Client: The target is DOPA 4,5-dioxygenase: MILRLPGLTSPPDSRQPTPMVPQESSSFMTDPASAYHAHIYFDQDSREAALTLREQVAAAFPDLEIGRFHEREVGPHPKWSCQIAFPLEAFGTLIPWLMANRGSLTIFLHPLTGDDLADHRDLACWLGREETLKLEMFGA

The starting minibinder is: SLEERYERAEDRVEVEFEGEIYKVFMYFDKKEGKYVAGIFNEEPGFIYAVQLKKPEEDLEKIAIEILEDYLN

Predicted structure:
Amino acid sequence: MILRLPGLTSPPDSRQPTPMVPQESSSFMTDPASAYHAHIYFDQDSREAALTLREQVAAAFPDLEIGRFHEREVGPHPKWSCQIAFPLEAFGTLIPWLMANRGSLTIFLHPLTGDDLADHRDLACWLGREETLKLEMFGA
Amino acid sequence: SLEERYERAEDRVEVEFEGEIYKVFMYFDKKEGKYVAGIFNEEPGFIYAVQLKKPEEDLEKIAIEILEDYLN
């Protein structure tokens, strides 16, 4: 029996955007951060939904460190929040789980690189509605 | 900038946490119209802020809670 495999015959789609000029990253490659934070954002109206989600995370991911349930604005966060600390190894499992289970709650997540401003501004990721962070405390 | 958004109040406390001295100031957040407690160390800017539910909250107690959260 002769195995026939189609080769890679398709050129890139001609409708692709103009390539961006890489100016900074070409001088080095950077490994992903080994540690991350995700913040469940909520307010008085969504408080019960956030508490439920926090409990579900604790049950589904019992080895993750889950922070205090802040019913006030802390740090750079413009809403009430609860932190989930997780390692890179959990990223591929936790993030899809949050996408499926967060409902209408916003999740703000970022790496821990040692550069707080970059972590919260340049490397930020949002599940749901993006919020404006209080970046002034990081020198912005 | 910090100065454009936050107006520093005169109240402050110093707390010792794990062998280090931290300065904690009360600020007014001009954008949100609420008070915050800000922790200040040797670095420029404050490293952590907590919105106060009322301006008479116990800054020393809040500072200890902030430092426990910040340093974990």

Consultant: Every structure and outcome here is a computational prediction, with nothing measured in an assay.

Client: What does V50→A do? Binder V50, on strand 4, rests against target R72 and V74.

Consultant: It scores below the starting design, which remains the reference. No reliable binding mode emerges; alanine probably leaves too little side chain for packing.

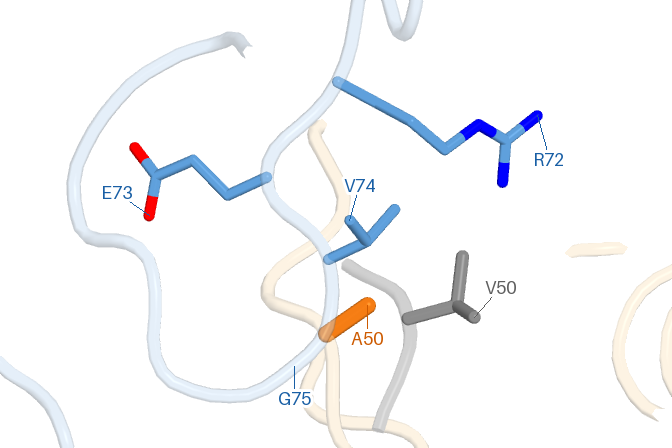
V50→A beside target R72 to G75, with the old side chain gray, the new one orange and target residues blue. Dashes in these pictures mark polar contacts in a single prediction; the discussion ignores those that don't recur across predictions.

Client: And Y48→L + K53→F? Binder Y48 lies against target V74 and G75, while loop residue K53 sits near the similarly charged target R72.

Consultant: The pair is predicted to be damaging, and the placement is uncertain. Losing the flat ring at 48 may outweigh any relief of repulsion, though either substitution could be responsible.

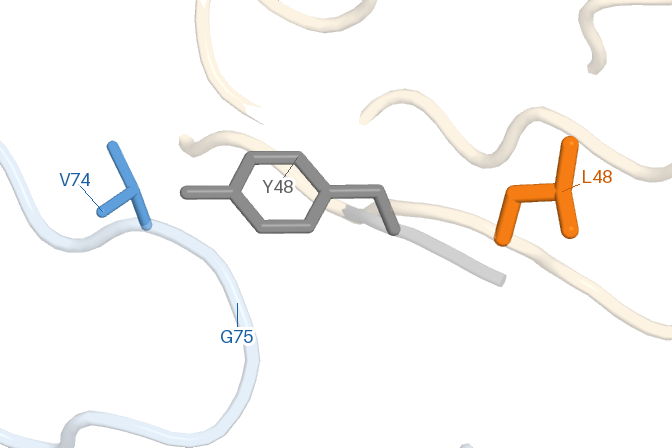
Y48→L with target V74 and G75.

Client: What about E32→I + I62→M? Binder E32 is in a loop near target E73, another acid, and I62 in helix 2 grazes target R72.

Consultant: The modelled interaction gets weaker, with no dependable pose. Removing a like charge sounds helpful, so the contacts don't explain this.

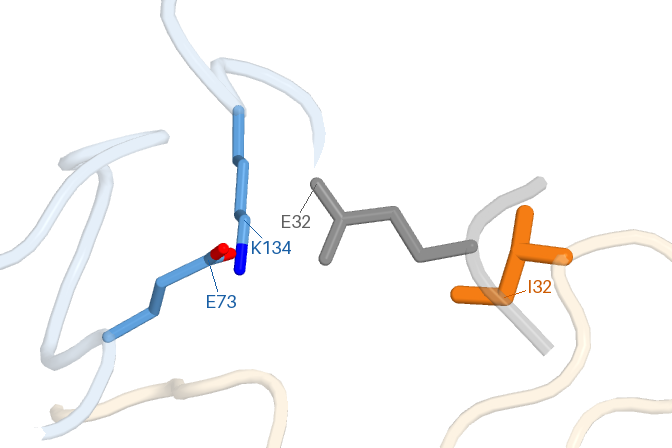
E32→I with target E73 and K134.

Client: Suppose we take R5→Y + E32→K. Binder R5, in helix 1, lies against target K134 and forms a salt bridge with E136; E32 neighbors target E73.

Consultant: This candidate scores below the reference and cannot be placed confidently. Lysine might attract E73, but tyrosine cannot keep the salt bridge, which may cost more.

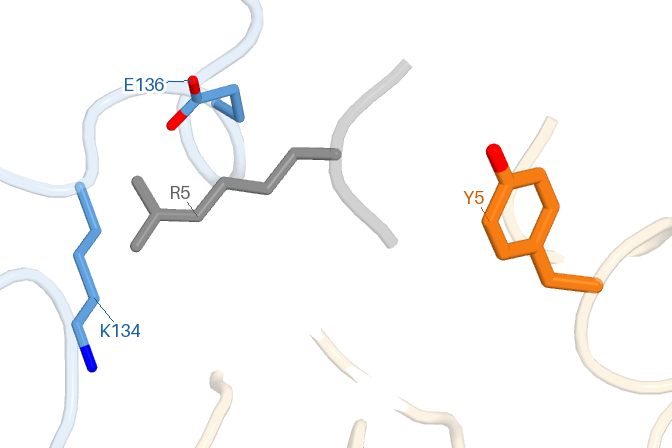
R5→Y with target K134 and E136.

Client: How about V50→E, replacing the valine against target R72 and V74?

Consultant: It is predicted to be damaging, leaving the pose unresolved. Although glutamate could pair with R72, this result and alanine's suggest a need for valine's branched, nonpolar shape, which also suits a strand.

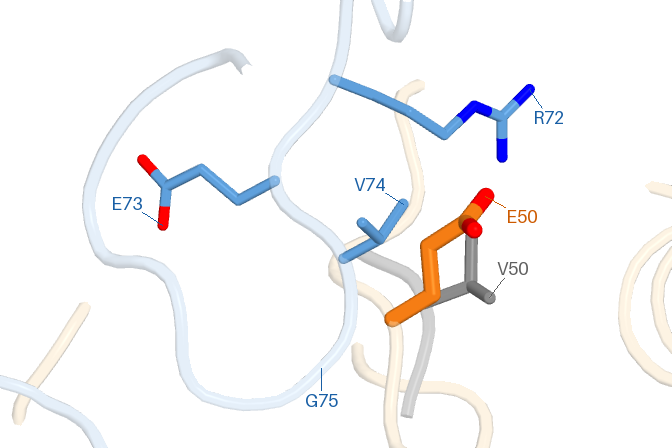
V50→E with target R72 to G75.

Client: And S1→R? The binder's first residue only brushes target E136 and A140.

Consultant: It is predicted to be tolerated, scoring level with the reference, which stays. Arginine brushes the same residues, while binder E65 settles against target R68. The terminus seems too peripheral to matter much.

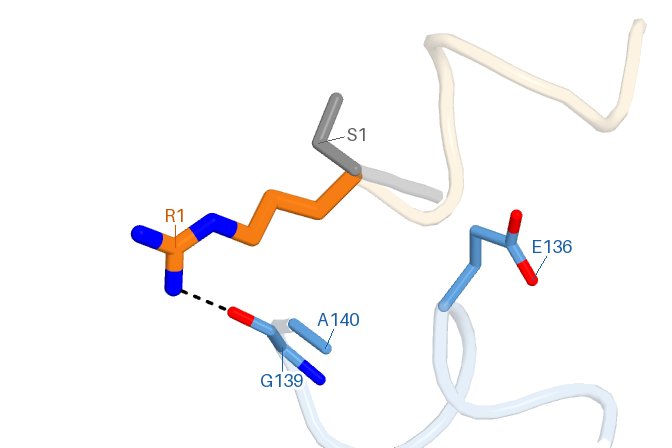
S1→R with target E136, G139 and A140.

Client: What does Y48→F do to the ring lying on target V74 and G75?

Consultant: The modelled interaction gets stronger, making this the reference. F48 keeps those contacts, and a shift in pose brings binder Y27 against target L5 and binder F46 against target M1. This nonpolar patch probably prefers a ring without a hydroxyl.

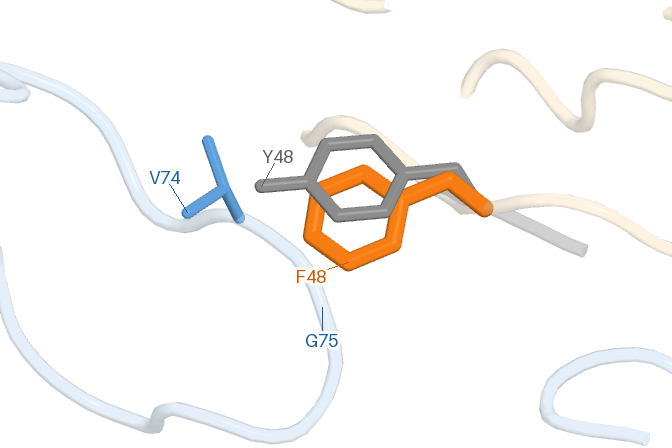
Y48→F with target V74 and G75.

Client: What about E65→Y? Binder E65, in helix 2, makes only glancing contact with target R68.

Consultant: That scores far below the reference, without a credible pose. So light a contact hardly explains it, though R68 may favor a nearby negative charge.

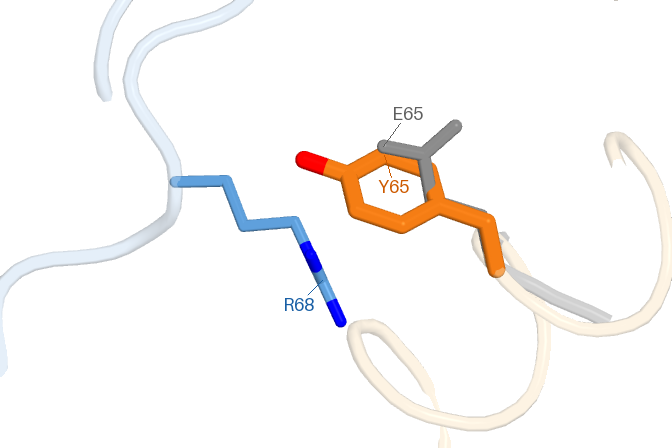
E65→Y with target R68.

Client: Consider F46→Y + V50→S + E65→Q. Binder loop residue F46 touches target M1 and I2, V50 touches target R72, and E65 skims target R68.

Consultant: The modelled interaction gets much weaker, and no placement is trustworthy. Two nonpolar side chains gain hydroxyls and an acid loses its charge; any of these could contribute.

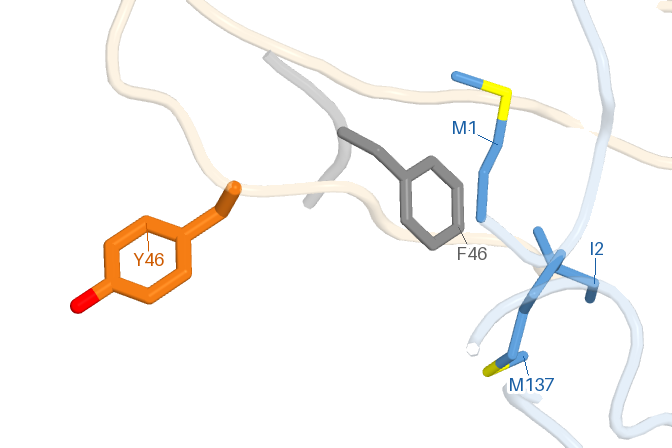
F46→Y with target M1, I2 and M137.

Client: And E18→K + M26→F + F48→Y? Binder E18, in a loop, and M26, on strand 2, have no consistent target contact; F48 covers target V74 and G75.

Consultant: Together they are predicted to be severely damaging, with the pose in doubt. Restoring the hydroxyl probably undoes the earlier gain, and a bulkier residue at 26 might disturb the fold.

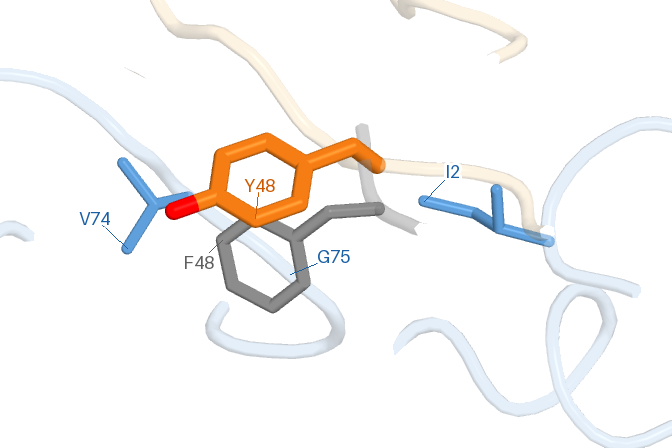
F48→Y with target I2, V74 and G75.

Client: What happens with Q51→E? Binder Q51, on strand 4, hydrogen-bonds through the backbone to target R72 and E73, and its side chain also engages E73.

Consultant: It scores above the reference and replaces it. E51 keeps the backbone bonds, lies against both residues and hydrogen-bonds to E73's backbone. As the pose shifts, binder K34 gains a salt bridge with E73, while binder Y27 and F40 leave target L5 and V50 leaves R72. The new bridge may outweigh having two acids close together.

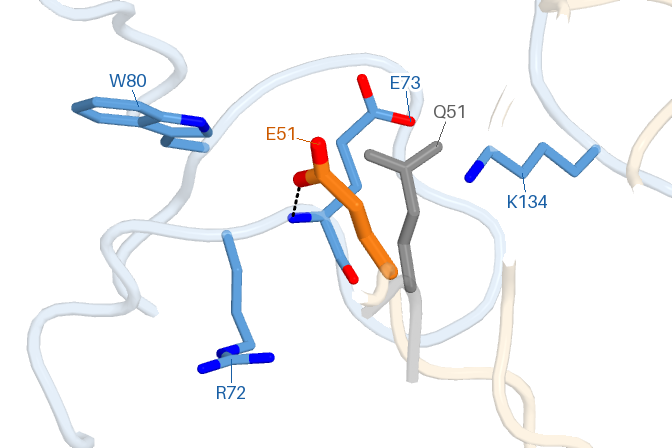
Q51→E with target R72, E73, W80 and K134.

Client: How about L2→M + F46→I? Binder L2, in helix 1, touches target E136, and F46 now rests on target M137.

Consultant: The score is essentially unchanged, so the reference stays. In a shifted pose, binder M2 reaches both E136 and M137, while I46 moves to target I2. These nonpolar contacts seem exchangeable.

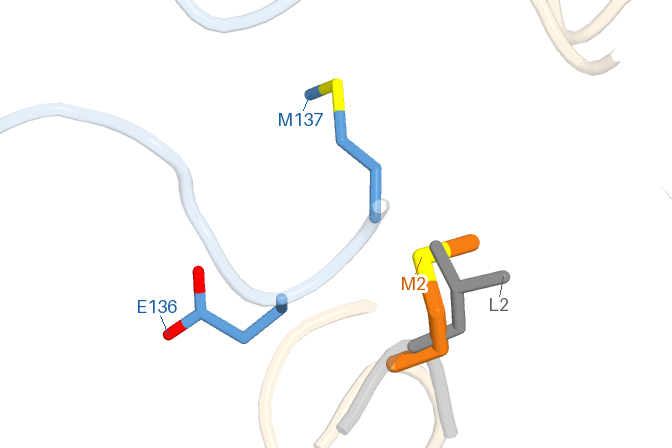
L2→M with target E136 and M137.

Client: And E65→F, at the acid that skims target R68?

Consultant: The modelled interaction gets far weaker, with no settled binding mode. As with tyrosine, lost charge or added bulk could be the cause.

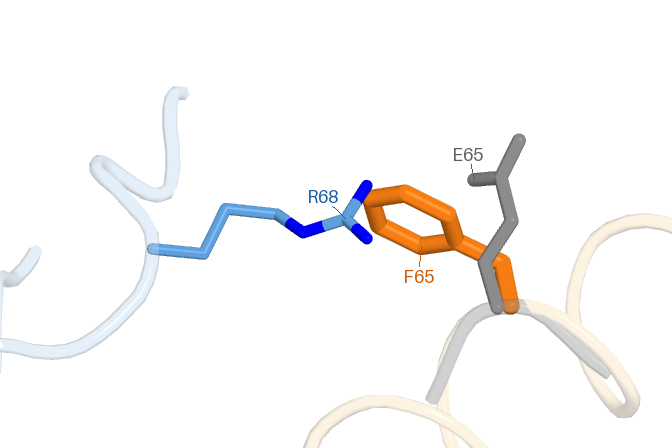
E65→F with target R68.

Client: What about K34→Q? Binder K34, on strand 3, forms the salt bridge with target E73.

Consultant: It scores well below the reference, by a large margin, and its placement is unreliable. Neutral glutamine cannot form that bridge, and presumably leaves binder E32 and E51 near E73 without a balancing charge.

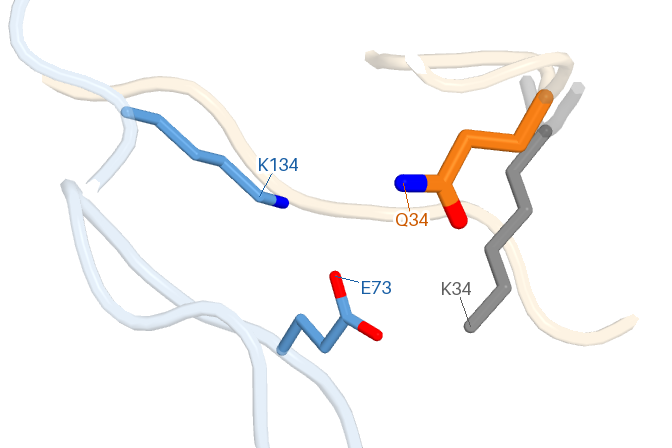
K34→Q with target E73 and K134.

Client: Take D11→G + E18→K + A49→P. Binder D11, on strand 1, and E18 lack lasting target contacts; A49, on strand 4, shares a backbone hydrogen bond with target G75.

Consultant: The combination is predicted to be advantageous and becomes the reference. P49 keeps the bond and nestles against target G75 and M137, binder I62 meets target R72, and G11 and K18 remain off the interface. Proline's ring plausibly adds packing and rigidity, but its contribution isn't isolated.

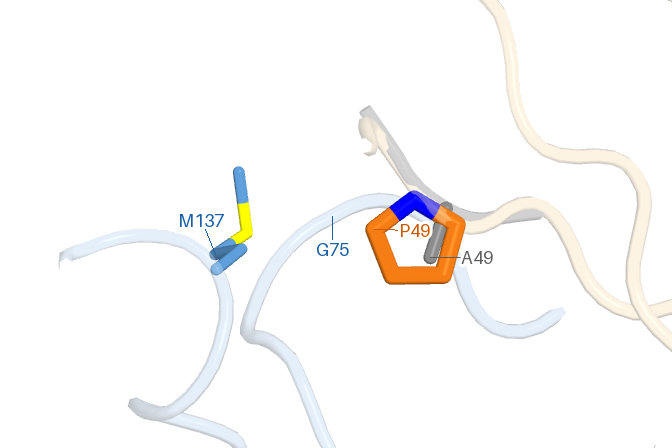
A49→P with target G75 and M137.

Client: And K30→E + I64→K? Neither binder K30, in a loop, nor I64, in helix 2, touches the target consistently.

Consultant: This scores above the reference and is carried forward. Neither new residue makes a lasting contact. The pose shifts, with binder E65 resting on target R68, binder L2 and R5 no longer packing against target E136, and R5 also easing off K134. These contacts don't explain the gain.

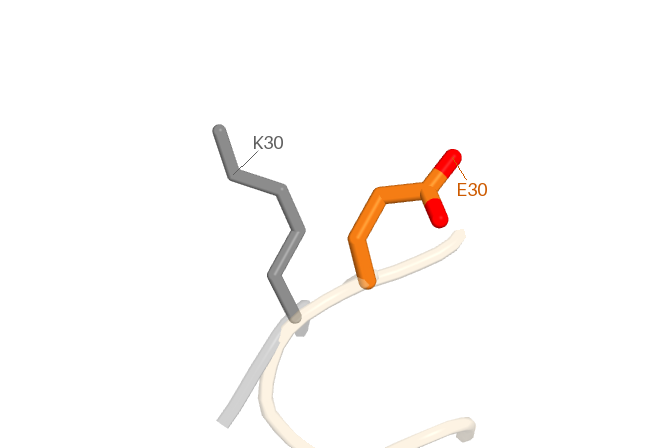
K30→E, with no target residue close enough to be drawn.

Client: What does D69→Y do? Binder D69, in helix 2, lies against target R68 and hydrogen-bonds to its backbone and to H70.

Consultant: It is predicted to be highly damaging, and no convincing pose remains. Tyrosine is probably too large to reproduce the short aspartate's bonds, and lacks its charge.

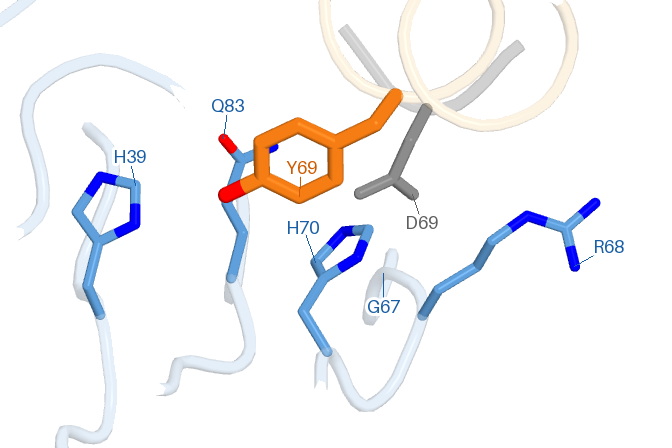
D69→Y with target G67, R68 and H70.

Client: Which design is best overall?

Consultant: The one carrying D11→G + E18→K + K30→E + Y48→F + A49→P + Q51→E + I64→K. It scores far above the start, with a confidently predicted interface: SLEERYERAEGRVEVEFKGEIYKVFMYFDEKEGKYVAGIFNEEPGFIFPVELKKPEEDLEKIAKEILEDYLN

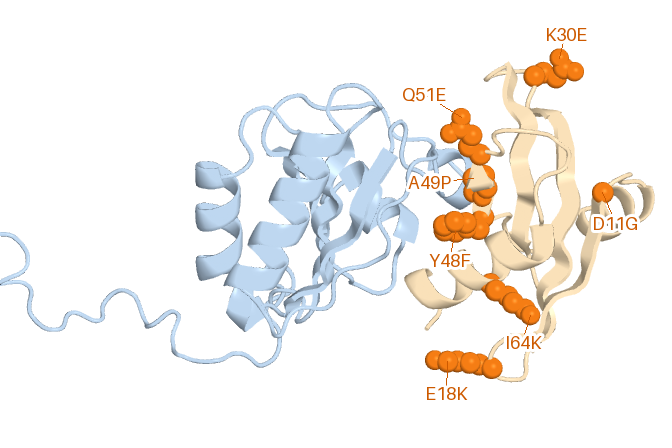
The final complex, with the target pale blue, the binder pale orange and side chains that differ from the start as orange spheres.

Client: So what does this target want from a binder?

Consultant: The predictions favor a strand that hydrogen-bonds along the target's R72 to G75 loop through binder positions 49 and 51, with glutamate preferred to glutamine at 51. Target V74, G75 and M137 suit nonpolar partners: phenylalanine at 48, probably proline at 49, and support from F46 and I66.

Around this patch, they favor complementary charges: binder K34 for target E73, K31 for target E136, E57 for target R72, and E65, E68 and D69 around target R68, with D69 also bonding to H70. Of these, only 34, 65 and 69 were changed on their own.

They argue against neutralizing K34, putting aromatic rings at 65 or 69, restoring the hydroxyl at 48, and replacing V50 with a smaller or charged residue.